Fitting a helical minibinder to an acyl carrier protein

The target, an acyl carrier protein from an unclassified Aquimarina, offers a largely helical site where greasy side chains lie beside small polar residues and exposed carboxylates. A binder has to cover the nonpolar surface closely without crowding it or stranding charged groups away from water. All structures and binding outcomes here are computational estimates, and none has been measured.

The target sequence: MDKVNERPVTADGILLQLKQMIIEVVGEDFLSLEDINEDCSFTDDLEMESIEIVQFADKVKGMYGEHVDLAGWMSSMEMEKIFNLTLKEVVAYLEKAILATN

The starting binder, 67 residues long: SPEREAEAISLLFKAIVAKREARASGSAEDRAYFRDVLDELRDAAEESDDEEEKQRLLDAIEERRRN

The predicted pose of the binder on its target:
């Protein structure tokens, strides 16, 4: 009875949570929810620094659990893929990772 | 350059994974690899035209080396 039922996994729910984490990392003075959409790239559109992307990945792990290995996933990518990585691709990865563990 | 930024992101995540693997295995080989990745990240950071970003990277490298 005490187990908290996790919010249903949806792409829109994940997207909103990721936008909020990005704003926490970058700062409300620089970004708001209206500035972020699923097609934004982390480096080109959001202009996030490498350290900020690492901080974001840490927040993702804290929210969704240790089995969500964003660091492992991104460490295996070619540099061109990392440069072009979009928010919706992270949403898709998380959907699959969360579903696979349930 | 775009490649330089992508390289820094790649190396940071590789460093995170390498440290995790070195702690899990306890092997000298894994610890050496971790330090090699940090050295590459330092080289990439030294090439940055943005002094504030460079310093943040150098600080992060030092923190990871100590921990």
């Amino acid at each position: 009875m005490d187990k908290v039922n996790e919010r249903p996994v949806t792409a829109d729910g994940i997207l909103l949570q990721l936008k909020q984490m990005i704003i926490e990392v970058v700062g409300e003075d620089f970004l708001s929810l209206e500035d972020i959409n699923e097609d934004c790239s982390f480096t080109d559109d959001l202009e996030m620094e490498s350290i900020e992307i690492v901080q974001f990945a840490d927040k993702v792990k804290g929210m969704y659990g240790e089995h969500v290995d964003l660091a492992g996933w991104m460490s295996s990518m070619e540099m061109e893929k990392i440069f072009n990585l979009t928010l919706k691709e992270v949403v898709a990865y998380l959907e699959k990772a969360i579903l696979a563990t349930n | 350059s775009p490649e330089r930024e992508a390289e820094a992101i790649s190396l940071l995540f590789k460093a995170i994974v390498a440290k995790r693997e070195a702690r899990a295995s306890g092997s000298a080989e894994d610890r050496a690899y971790f330090r090699d990745v940090l050295d590459e990240l330092r080289d990439a950071a030294e090439e940055s035209d943005d002094e504030e970003e460079k310093q943040r990277l150098l600080d992060a490298i030092e923190e990871r080396r100590r921990n």

The binder lays its first helix across the site. Its I9, L12, F13 and I16 meet a patch that includes the target's I53, V54, M74 and I82, while its R20 and R56 form salt bridges with the target's D69 and E49, respectively. Every replacement is made in the binder, and each mutant is compared with the working design, the best found so far.

With F13→N in place, the binder is predicted to underperform the starting design by a wide margin. F13, on the first helix, rests against the target's I53, V54, A57, A71, M74 and S75. The mutant has no reliable modelled pose, but a small polar amide is probably a poor substitute for a ring on this mostly nonpolar surface. F13 stays.

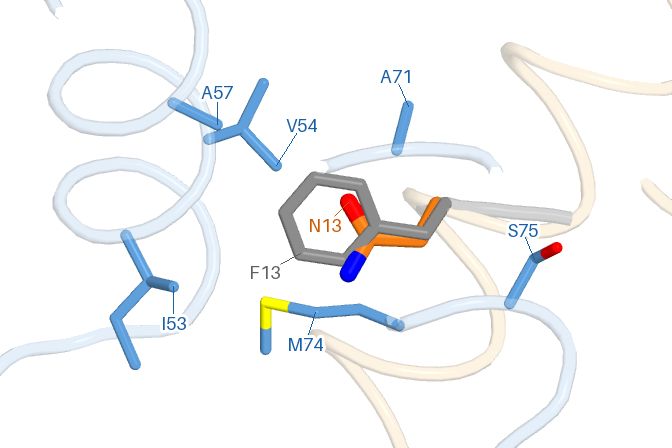
F13→N laid onto the earlier pose, with the old side chain gray, the new one orange and target residues, including I53, V54 and M74, blue. The close-ups each come from a single predicted structure, whose polar contacts are dashed; the discussion ignores those that don't recur across predictions.

Against the target, the mutant combining E5→F, F13→W and E53→D performs far worse in prediction. No dependable pose emerges. Phenylalanine lacks the carboxylate with which E5 could hydrogen-bond to the backbone of the target's S50, tryptophan may be too bulky at 13, and aspartate shortens a third-helix residue that only grazes the target's E49. The blame cannot be divided, and all are dropped.

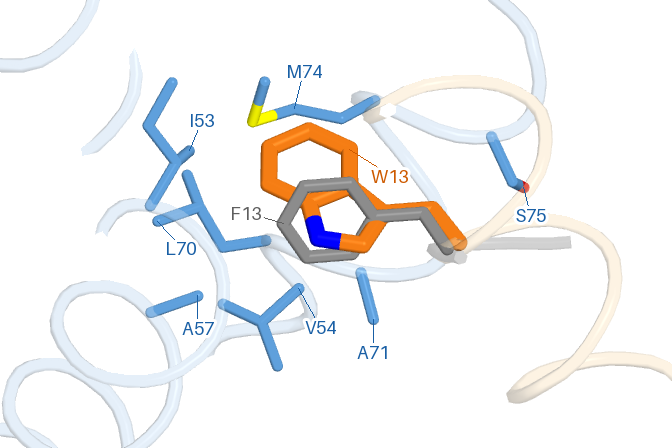
F13→W laid onto the earlier pose, near the target's I53, V54, L70 and M74.

Modelling R56→Q suggests essentially unchanged binding. On the third helix, glutamine gives up the salt bridge to the target's E49 and only brushes E49 and I51, while the binder's I16 loses the target's V54. The bridge seems to be worth little, perhaps because water competes for both charges. The working design keeps R56.

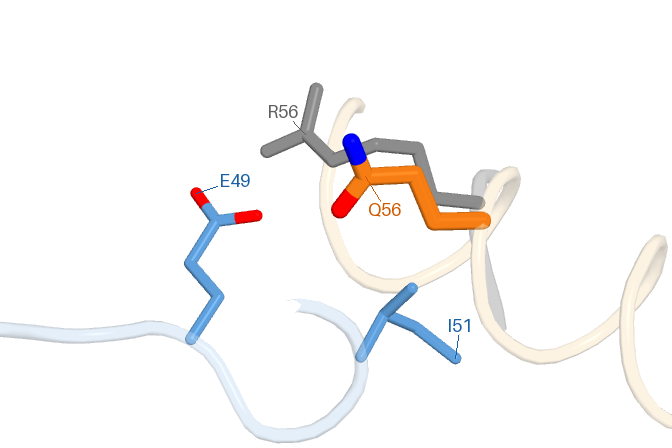
R56→Q beside the target's E49 and I51.

With R42→E, the binder is predicted to outbind the working design. Neither side chain at this second-helix position makes a lasting contact with the target, so contacts do not explain the gain. The charge reversal might act through the binder's own fold or at long range. E42 is carried forward.

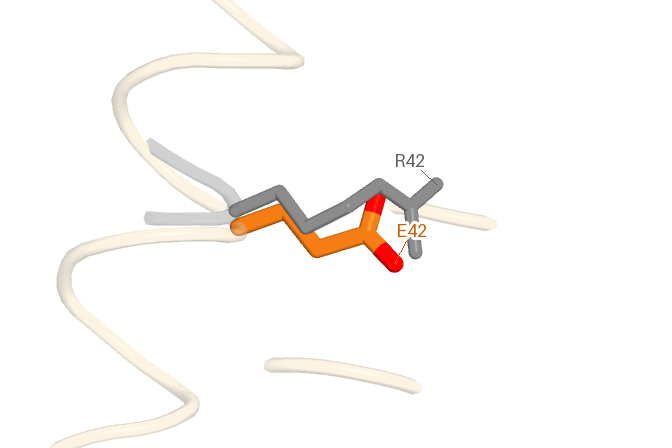
R42→E, with no target residue close enough to be drawn.

The I9→F mutant is expected to perform far worse than the working design. I9 sits on the first helix against the target's S50, I53 and I82, and with phenylalanine there the complex cannot be modelled with confidence. One helical turn from F13, a second large ring may have too little room. The replacement is set aside.

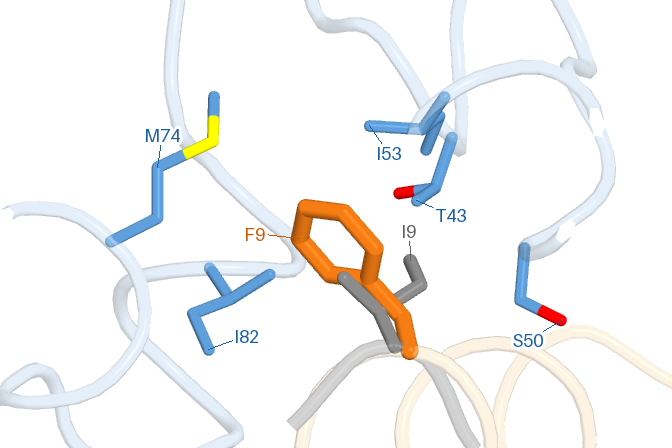
I9→F among the target's T43, S50, I53, M74 and I82.

The calculation for E53→T suggests poorer binding. The binder's E53 lies against the target's E49 despite their like charges, whereas threonine hardly reaches it. Lost packing, or threonine's weaker preference for helices, may outweigh any relief from repulsion. E53 remains.

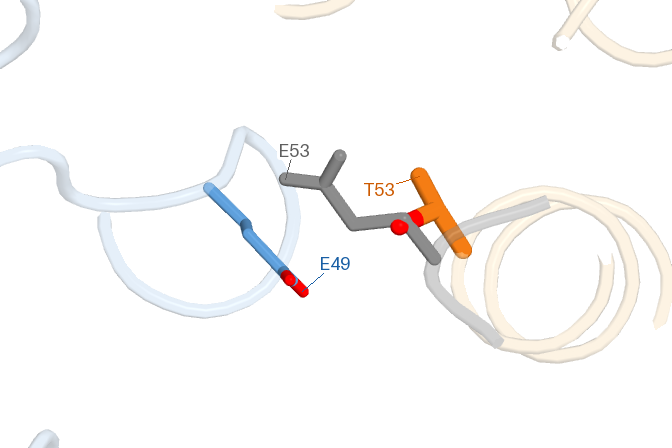
E53→T next to the target's E49.

Carrying A8→D, I9→R and R56→K together, the binder appears in the model to fall far short of the working design. It has no trustworthy pose. Arginine brings a charge to I9's nonpolar seat, aspartate adds another where A8 skims the target's S50, and lysine preserves the positive charge facing the target's E49. Burying arginine is a plausible cause, though this mutant does not isolate it. None is kept.

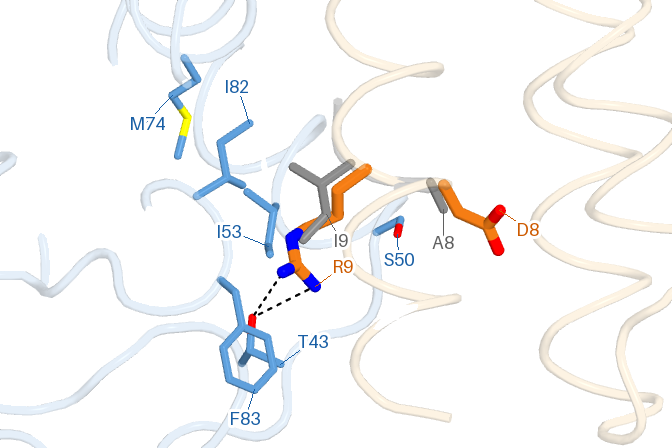
I9→R and A8→D near the target's S50, I53, M74 and I82.

The S10→L mutant performs better than the working design in prediction. Serine, on the first helix, scarcely reaches the target's M79 and I82, while leucine settles against S75 and M79. A longer nonpolar side chain that favors helices probably covers surface that serine leaves open. L10 joins the working design.

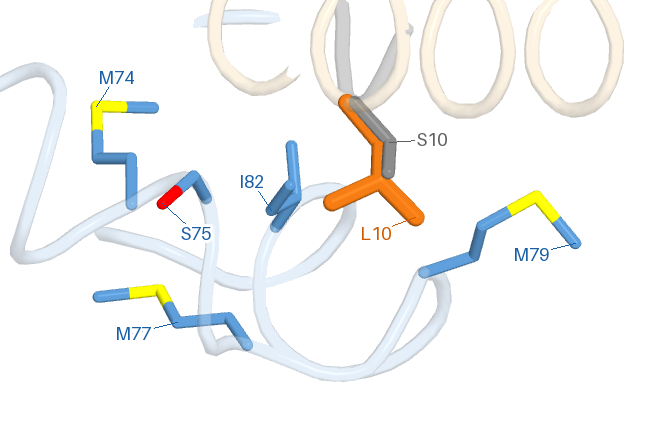
S10→L beside the target's S75, M79 and I82.

Modelling I9→F, F13→A and A44→V together suggests better binding. F9 keeps isoleucine's partners on the target, S50, I53 and I82, and adds V54 and M74, both formerly covered by F13. A13 touches only the target's A71 and S75, and V44, on the second helix, has no stable contact. Along the first helix, the binder's P2 gains a backbone hydrogen bond to the target's T43 and contact with D44, and the binder's E5 also meets T43. Farther along, the binder's I16 and V17 lose their packing against the target's V54 and A71, respectively.

Recall that I9→F fared very badly with F13 present. The likely reading is that the patch has room for one ring, and that shrinking 13 lets position 9 supply it. That remains an inference, since V44 arrives at the same time and L10 has been added since. All three replacements are carried forward.

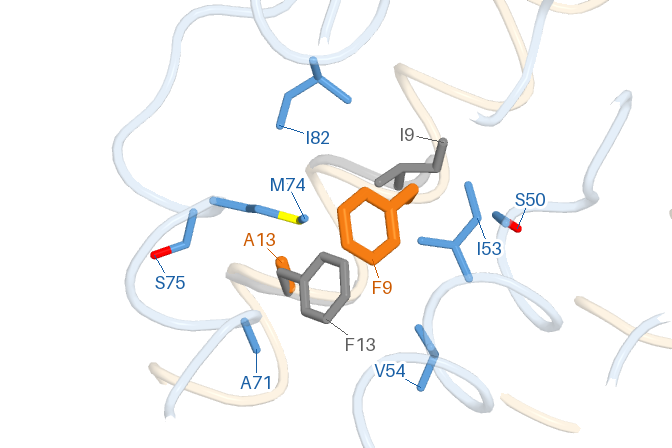
I9→F and F13→A against the target's I53, V54, A71, M74 and I82.

With P2→D in place, the binder is predicted to underperform the working design badly. At the start of the first helix, P2 makes its backbone hydrogen bond to the target's T43 and nestles against T43, D44 and F83. Aspartate retains only a glancing touch on F83, and the binder's E5 and L10 lose the target's T43 and I82, respectively. A carboxylate near D44 may be repelled, and proline's rigid ring is gone. P2 stays.

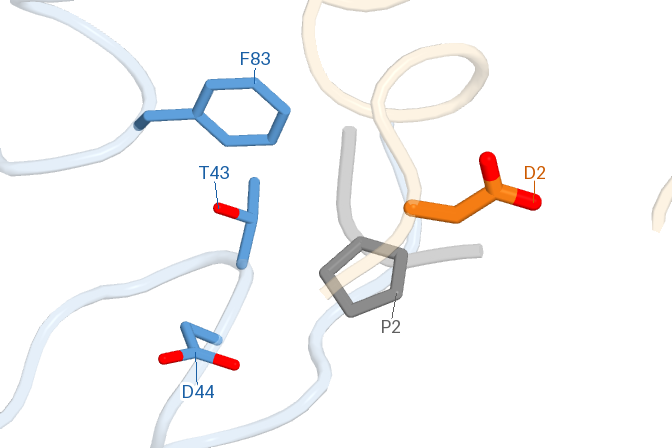
P2→D near the target's T43, D44 and F83.

The A6→V mutant is expected to perform on a par with the working design. Valine extends this first-helix position's reach from the target's F83 to T43, M79 and I82 as well. However, the binder's K14 loses its packing on the target's S75, and the binder's I16 its contact with A71. Gains at one end of the helix may be offset farther along, and A6 is retained.

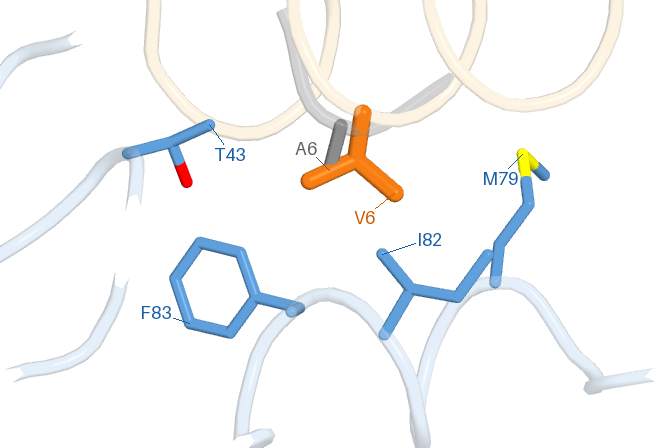
A6→V among the target's T43, M79, I82 and F83.

The calculation for E3→Q, K14→R and R35→D together suggests little change in binding. Q3 leans on the target's F83 as E3 does. R14 keeps lysine's packing and backbone hydrogen bond at the target's S75 and adds a bond to the backbone of M77. Position 35, on the second helix, holds no lasting contact either way. The extra bond brings no evident net gain in this combination, so the working design stands.

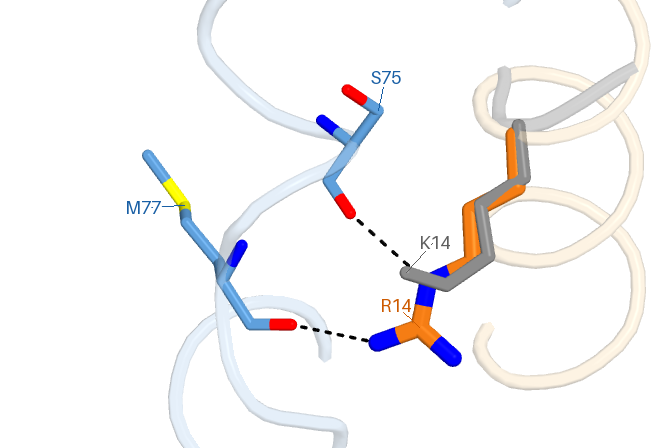
K14→R beside the target's S75 and M77.

With P2→M, the binder is predicted to fall far below the working design. Methionine still lies against the target's T43 and D44, but the backbone hydrogen bond and the F83 contact disappear, and the binder's E5 again loses T43. Since a neutral side chain also fares badly, charge alone cannot account for this position. Proline's shape and backbone restraint probably matter, and it is kept.

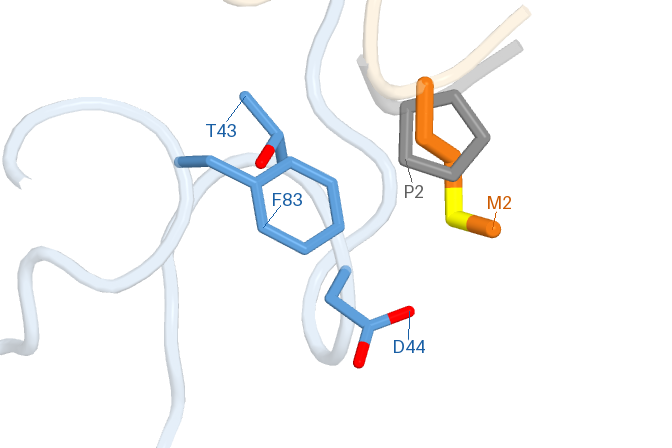
P2→M near the target's T43, D44 and F83.

Against the target, the L10→V mutant performs worse in prediction. By now L10 spans the target's S75, M79 and I82, and valine keeps the latter pair but misses S75. As with serine, the shorter side chain seems to lack the reach, and valine is also less comfortable in a helix. L10 stays.

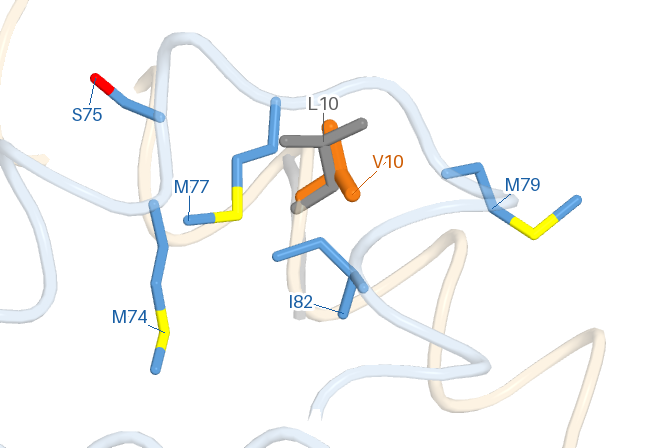
L10→V beside the target's S75, M79 and I82.

Modelling F9→Y, A13→V and V17→L together suggests much poorer binding. No convincing pose is found. Tyrosine adds a hydroxyl to the ring lodged among the target's I53, V54 and M74, valine adds bulk facing A71 and S75, and leucine enlarges a residue that only skirts A71, G72 and S75. Crowding or a buried hydroxyl could be responsible, but the effects cannot be separated. All are discarded.

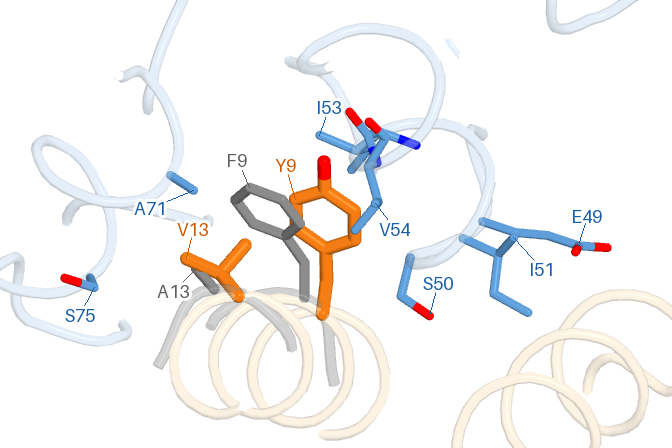
F9→Y and A13→V laid onto the earlier pose, near the target's I53, V54, A71 and S75.

With P2→I, R56→Q and A60→I in place, the binder is expected to underperform the working design by a long way. Its placement is again uncertain. Isoleucine displaces the proline at the target's T43, glutamine cannot form the salt bridge to E49, and A60, on the third helix, grows where it just grazes the target's I51. R56→Q was roughly neutral in the starting design, so the earlier results point toward losing proline, although I60 may contribute. None is adopted.

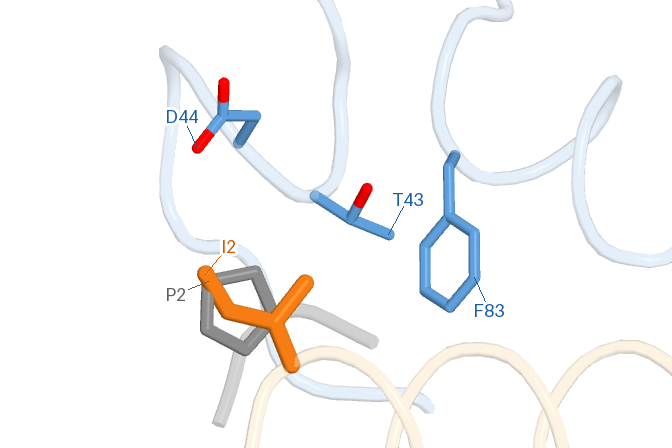
P2→I near the target's T43, D44 and F83.

The best design overall carries I9→F, S10→L, F13→A, R42→E and A44→V. It has a confidently modelled interface and is predicted to bind far better than the starting design.

Its sequence: SPEREAEAFLLLAKAIVAKREARASGSAEDRAYFRDVLDELEDVAEESDDEEEKQRLLDAIEERRRN

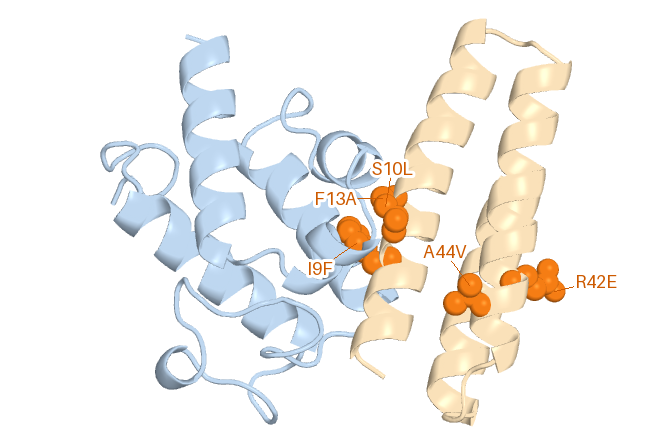
The final complex, with the target pale blue, the binder pale orange and the side chains that differ from the start as orange spheres.

For this target, the predictions favor a first helix with a closely fitted nonpolar face. The binder's F9 covers the target's I53, V54, M74 and I82, accompanied by a small A13 facing A71 and S75. Position 10 does best with leucine's reach across the target's S75, M79 and I82, and position 2 with proline against T43, D44 and F83. The binder's L12 and L57 add nonpolar cover at the target's I51, while its E5 and K14 hydrogen-bond to the target's backbone and its R20 pairs with D69, though these contributions are not tested in isolation. Glutamate is preferred to arginine at binder position 42 and to threonine at 53, while the R56 salt bridge looks dispensable in the starting design.

The predictions argue against replacing P2, shortening L10, placing phenylalanine at both 9 and 13, or leaving the central patch under a polar side chain such as N13. They also give no reason to chase extra contacts at the rim, where a gain in one place can come with a loss in another.